# Reshaping a nanobody against a DUF5666 protein

The target is a DUF5666 domain-containing protein from Pigmentiphaga litoralis: MTALSLAVLCSLAVAHGDWPAQHGGIMNEGGETSFELIQKGKATTVCLSDHGKPIATRGATGTLQVTRAGKETRHDIKAVANGNCLAASGAVMALRAGDTALARVEQADGSVVIGRFAVR

The starting binder is a nanobody: QVQLQESGGGLVQAGGSLRLSCAASGSIDSKFDFGWYRQAPGKEREQVAGILSFGVTYYADSVKGRFTISRDNDTVYLQMNSLKPEDTAVYYCAADFSRGIVLGDEYDYWGQGTQVTVSS

Co-folded model of the target and the binder:
Amino acid sequence: MTALSLAVLCSLAVAHGDWPAQHGGIMNEGGETSFELIQKGKATTVCLSDHGKPIATRGATGTLQVTRAGKETRHDIKAVANGNCLAASGAVMALRAGDTALARVEQADGSVVIGRFAVR
Amino acid sequence: QVQLQESGGGLVQAGGSLRLSCAASGSIDSKFDFGWYRQAPGKEREQVAGILSFGVTYYADSVKGRFTISRDNDTVYLQMNSLKPEDTAVYYCAADFSRGIVLGDEYDYWGQGTQVTVSS
């Protein structure tokens, strides 16, 4: 007797406060702050939101750490004028499946938020 | 279908200015991302500027402070000031729809290019 179980649509991995990508990037996994990582051409950008509402990043700085096969690279990121995003100051390698990334953002007020990404 | 046509290239003396235009036609709207690339003979193509549909701009370090990307409806501009002989290249406009683009440095649509030559 073949037992066929219908695939249960997985709702278990959805963290509270997660929101869909707004710019075609990838979203961080977990956490209260939503991070979107966007890579278009040489532009690598991280955008912050809270429950779909943009978080202003004026004066913020941070780092984006990319890990591939256990090797880490770090890139400075800095607020783009007006808005909710930070951009890498230099080229970031083209991301591919299996890479992970960690964004660490220090807001102008000194608060720190962290977003983790798994590139699938 | 999107078609891109660059114009505004030419010969200019070092220290001079040029304004490149990229006229986009076809199925284009406010949701497109744009980039300016350049390629000198024997060199790899490099992105010098970008403007994403959500307002973020990018500049390569070699042109930062001298080049300005802007967009007016379906026309994208690259204002190039303080030109140097090393800016000599064919300049290409690139565009893509902001629709959940896979991470990476790919653009779907490219113009034919316009030559910029900076003499000393």

The site spans target strands around I38, K40, T45 and C85, plus loops carrying H23, I26 and L95. The binder meets it mainly with its CDR2 and CDR3 loops. Numbering is sequential along each chain, with no antibody scheme.

All structures and binding effects here come from computation, not experiment. Each mutant is compared with the working design, the best so far.

## V to I at position 56, G to P at 100, E to P at 106, Y to M at 107

Problem: Binder V56, in CDR2, rests on target V80 and C85. In CDR3, G100 grazes target G24, E106 grazes target K40, and Y107 lies against that lysine. Does predicted affinity go up or down?

Solution: Sharply down, with no reliable pose. Proline restricts the backbone, so the pair may distort CDR3, though any of these mutations could contribute.

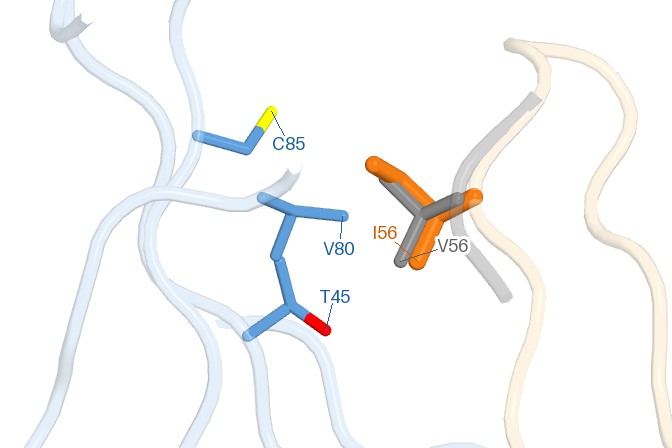
V to I at position 56 near target T45, V80 and C85, with old side chains gray, new ones orange and target residues blue. In every panel, a dashed line is a polar contact in that particular model; a bond that most other predictions lack is treated as absent in the text.

## L to F at position 52, I to V at 101, V to N at 102, D to R at 105

Problem: Binder L52, in CDR2, leans on target K40. CDR3's I101, V102 and D105 brush target G24, Q39 and G41 respectively. How does the modelled interaction change?

Solution: It is enhanced, and this becomes the working design. Binder F52 covers target I38, K40 and A43, while V101 skims the target and N102 has no stable contact. Binder R105 hydrogen-bonds backbone to backbone with target G41, despite its positive charge near target K40. Binder F97 gains a backbone hydrogen bond to that lysine. The aromatic ring's wider coverage plausibly helps, but the credit is shared.

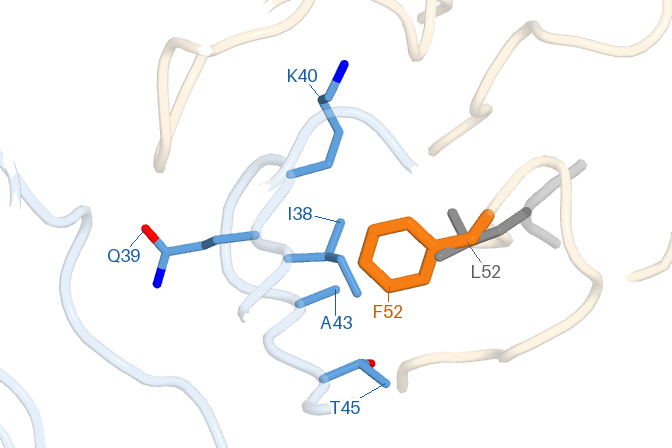
L to F at position 52 beside target I38, K40 and A43.

## D to N at position 96, F to Y at 97, R to Y at 105, E to I at 106

Problem: In CDR3, binder D96 forms a salt bridge with target K40, and F97's backbone bonds to the same lysine. Binder R105 bonds to target G41, which E106 just reaches. Is the prediction better, worse or a tie?

Solution: Much worse, and the binder cannot be placed with confidence. Asparagine lacks aspartate's charge, so the salt bridge is one suspect.

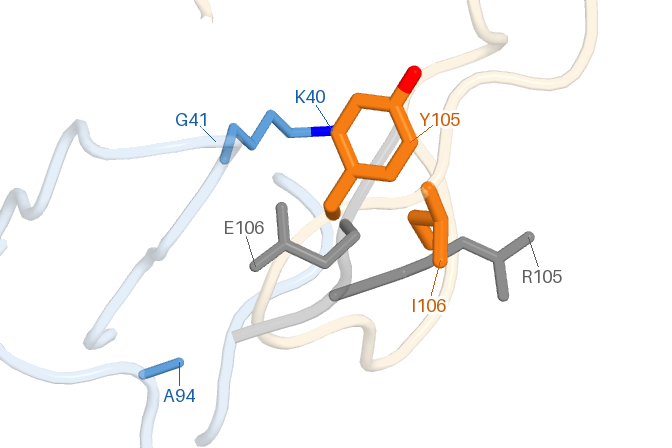
R to Y at position 105 and E to I at 106 near target K40, G41 and A94.

## D to T at position 33, F to R at 54, L to F at 103, Y to A at 107

Problem: Binder D33, in CDR1, now salt-bridges target K40, which Y107 flanks. CDR2's F54 covers target H23, I38 and C85, and CDR3's L103 nestles among target I26, L37, L95 and V119. Which way does expected affinity move?

Solution: Far down, without a trustworthy pose. The mutant removes an acid, puts charge on a largely nonpolar patch and enlarges a well-surrounded leucine, any of which might hurt.

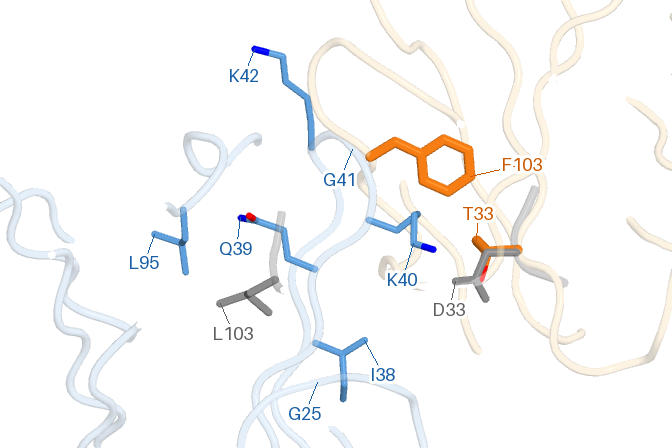
L to F at position 103 and D to T at 33, overlaid on the earlier pose near target I38, K40 and L95.

## D to N at position 96, F to Y at 97

Problem: Binder D96 and F97 both engage target K40. What do these two mutations alone do to the computed interaction?

Solution: It is greatly diminished, and no convincing pose emerges. This pair suffices without changes at 105 and 106. The lost charge seems the likelier cause, though tyrosine's added hydroxyl cannot be excluded.

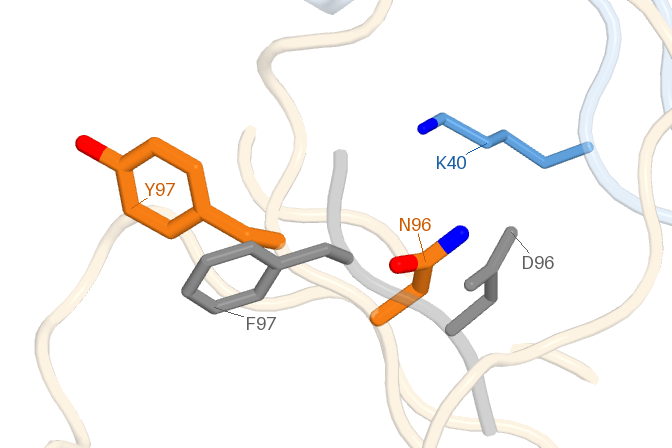
D to N at position 96 and F to Y at 97 beside target K40.

## F to R at position 97, R to D at 99

Problem: Binder F97 has its backbone bond to target K40, while R99 makes no lasting contact. Better, worse or tie in the model?

Solution: Better, and both mutations carry forward. Binder R97 only grazes target K40, and D99 has no steady partner. The contacts do not explain the gain.

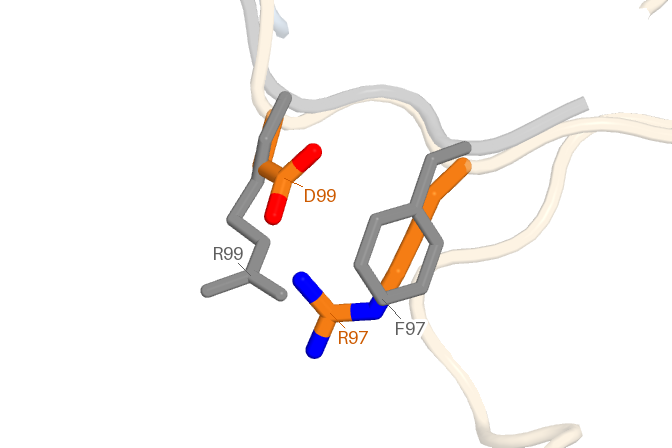
F to R at position 97 and R to D at 99, with no target residue close enough to draw.

## Y to I at position 58, D to A at 108

Problem: Binder Y58, in CDR2, sits on target A43, while CDR3's D108 holds no regular contact. Is affinity predicted to rise or fall?

Solution: It rises substantially, giving a new working design. Binder I58 touches target A43 and A87, and A108 remains uninvolved. Binder F52 adds target Q39 and T45, and framework Q47 bonds to target A43's backbone, although binder K64 loses its bond to target S89. A compact hydrophobe may seat better on these alanines, but neither mutation is tested alone.

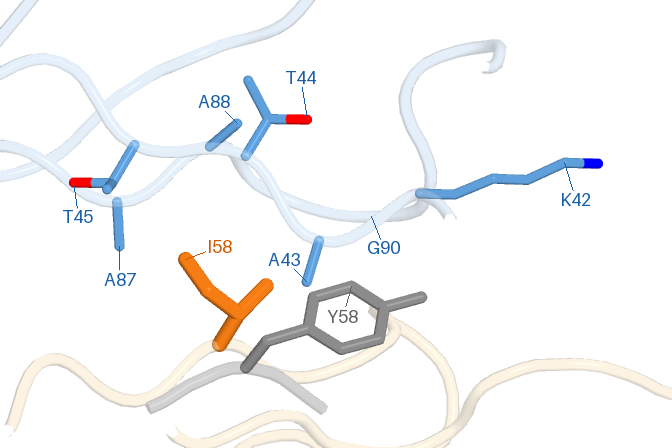
Y to I at position 58 near target A43, T45 and A87.

## D to N at position 33, N to D at 102

Problem: Binder D33 pairs with target K40. By now, binder N102 also hydrogen-bonds to that lysine and to target G24's backbone. How is the interaction expected to respond?

Solution: It weakens greatly. Binder D102 gains a salt bridge to target K40, but the G24 bond goes and N33 hardly reaches the lysine. Framework D61 also loses its bond to target G90. An acid's placement apparently matters, beyond overall charge.

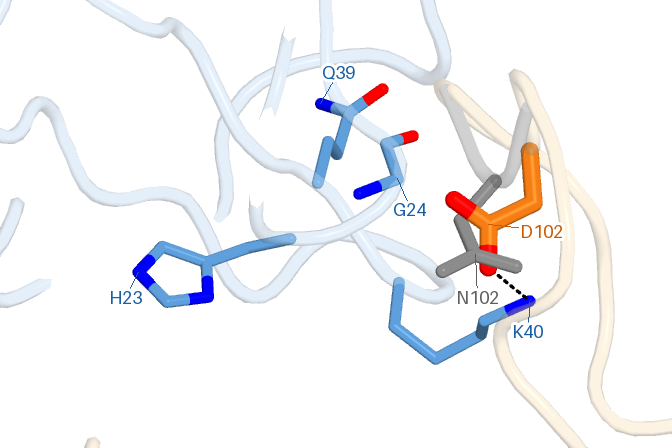
N to D at position 102 near target G24 and K40.

## D to E at position 96, R to Q at 97, L to F at 103, R to I at 105

Problem: Binder D96 salt-bridges target K40, which R97 brushes. Binder L103 fills the hydrophobic patch around target L95, and R105 bonds to target G41. How would you tag the prediction?

Solution: Much worse, with no dependable pose. Glutamate keeps the charge but may overshoot the lysine, and phenylalanine may crowd its neighbours.

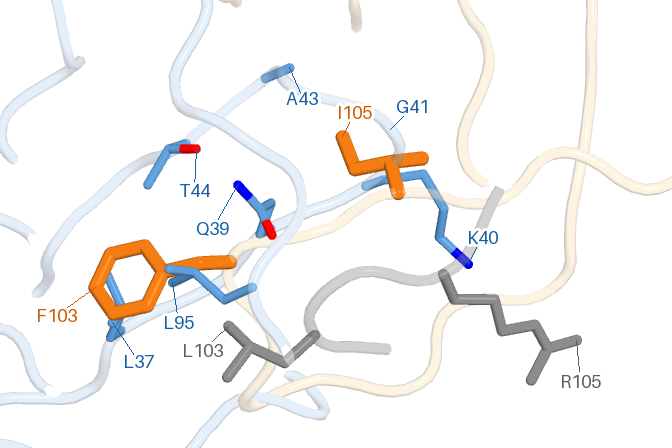
L to F at position 103 and R to I at 105, overlaid on the earlier pose near target L37, K40 and L95.

## F to Q at position 54, L to F at 103

Problem: Binder F54 now lies on target H23, I38 and T45, and L103 on the patch around target L95. Up or down for modelled affinity?

Solution: Steeply down, and the placement is uncertain. Polar glutamine may replace a ring poorly, or a rigid ring may misfit leucine's niche.

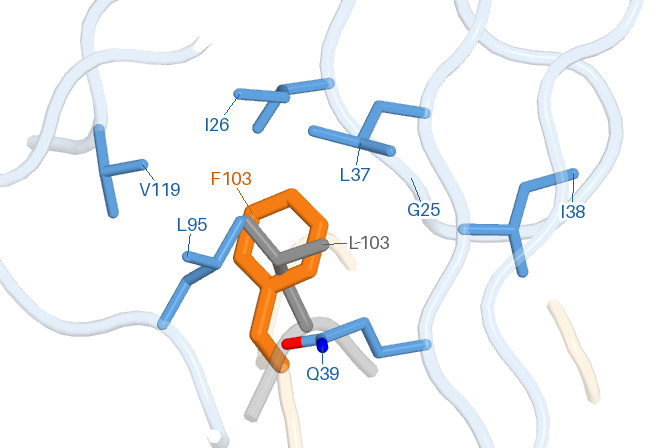
L to F at position 103 among target I26, L37, L95 and V119.

## T to A at position 57, D to G at 96, L to F at 103, G to L at 104

Problem: Binder T57 skims target A87, D96 pairs with target K40, L103 meets target L37 and L95, and G104's backbone bonds to target Q39. What happens to the predicted interaction?

Solution: It is severely diminished, with no credible pose. Glycine cannot form the salt bridge, and added bulk at 103 and 104 could push CDR3 away.

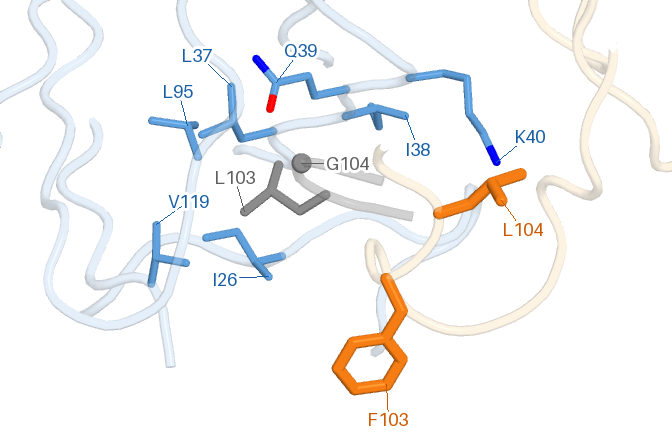
L to F at position 103 and G to L at 104, overlaid on the earlier pose near target L37, Q39 and L95.

## F to Y at position 54, S to Y at 98, G to A at 100, Y to D at 107

Problem: Binder F54 covers target I38, S98 and Y107 border target K40, and G100 grazes target G24. Better, worse or tie, as computed?

Solution: Far worse, and no pose is well supported. Another acid near the lysine does not rescue this combination. Losing Y107's ring or burying a hydroxyl at 54 might contribute.

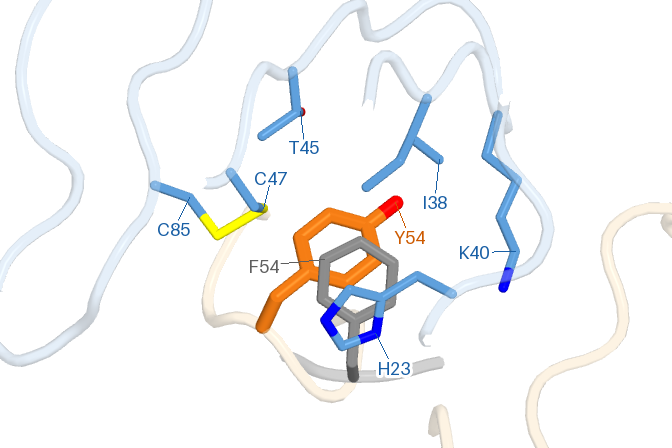
F to Y at position 54 near target H23, I38 and T45.

## S to N at position 98, R to Y at 105

Problem: Binder S98 lightly touches target K40. Binder R105 puts like charge near it while bonding to target G41. Which direction does predicted affinity take?

Solution: Strongly downward, without a reliable pose. Removing apparent repulsion is not enough here, and the contacts leave the loss unexplained.

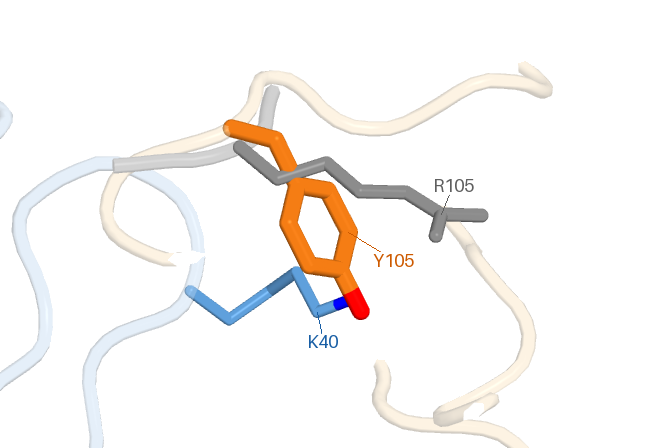
R to Y at position 105, overlaid on the earlier pose near target K40.

## D to E at position 33, R to S at 97

Problem: Binder D33 salt-bridges target K40, while R97 sits at its fringe. How does the modelled interaction fare?

Solution: It is much diminished. Binder E33 touches the lysine without a salt bridge, and S97 stays marginal. CDR3 gains bonds to the backbone of target H23 and Q39, but binder F52, V56 and D61 lose contacts. The longer acid probably positions its charge less well.

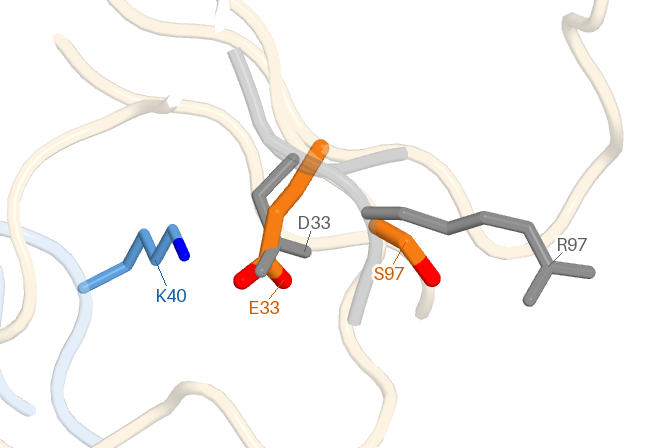
D to E at position 33 and R to S at 97 beside target K40.

## F to S at position 54, G to D at 104

Problem: Binder F54 rests on target H23, I38 and T45, and G104 bonds to target Q39. What tag does the prediction earn?

Solution: Much worse, with no confident placement. Serine gives up nonpolar surface, and aspartate may disfavor a backbone shape that glycine allows.

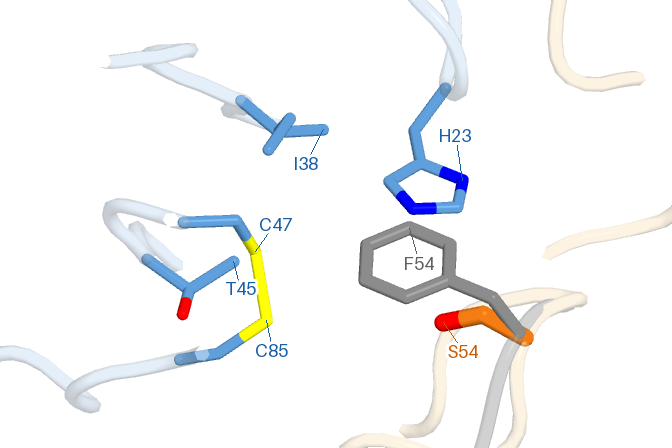
F to S at position 54, overlaid on the earlier pose near target H23, I38 and T45.

## F to M at position 54, G to L at 100, L to I at 103, G to N at 104

Problem: Binder F54 covers target I38, G100 brushes target G24, L103 occupies the patch around target L95, and G104 bonds to target Q39. Does expected affinity climb or drop?

Solution: It drops a long way, and the pose shifts. Binder M54 still meets target H23 and I38, along with C47 and C85. But I103 leaves its patch, L100 and N104 lack steady contacts, and binder D33 and Q47 lose their hold. A few new contacts apparently cannot compensate for a displaced CDR3.

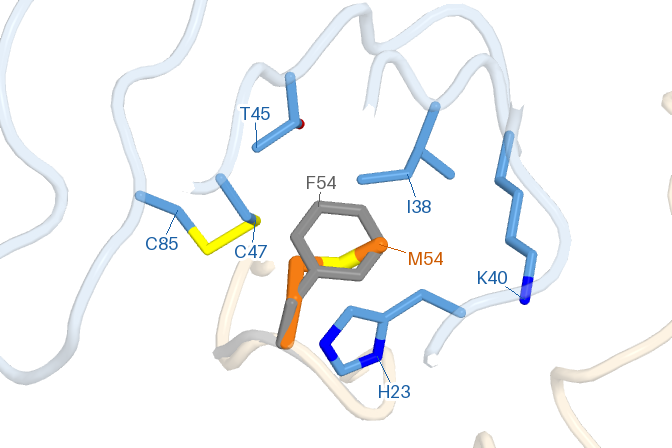
F to M at position 54, with the old binder overlaid on the new pose near target H23, I38 and C85.

## What this target wants

The best design is the seventh mutant, predicted to bind far better than the start, with a confidently modelled interface: QVQLQESGGGLVQAGGSLRLSCAASGSIDSKFDFGWYRQAPGKEREQVAGIFSFGVTIYADSVKGRFTISRDNDTVYLQMNSLKPEDTAVYYCAADRSDGVNLGREYAYWGQGTQVTVSS

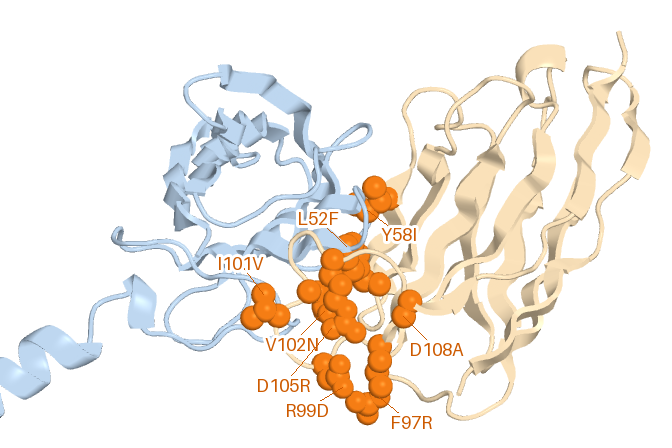
The final complex, with the target pale blue, the binder pale orange and changed side chains as orange spheres.

The predictions favor surrounding target K40 with short acids at binder positions 33 and 96, a neutral amide at 102 and tyrosine at 107.

They also favor nonpolar coverage. Binder F52 and F54 lie over target I38 and T45, V56 meets target V80 and C85, I58 sits on target A43 and A87, and L103 fits among target I26, L37, L95 and V119. Backbone bonds from binder G104 and R105, and hydrogen bonds from framework Q47 and D61, complete the interface.

The predictions argue against neutralizing or lengthening those acids, putting polar residues at 54 or phenylalanine at 103, and replacing the CDR3 glycines. Because every mutant combines mutations, these preferences for single positions remain inferences.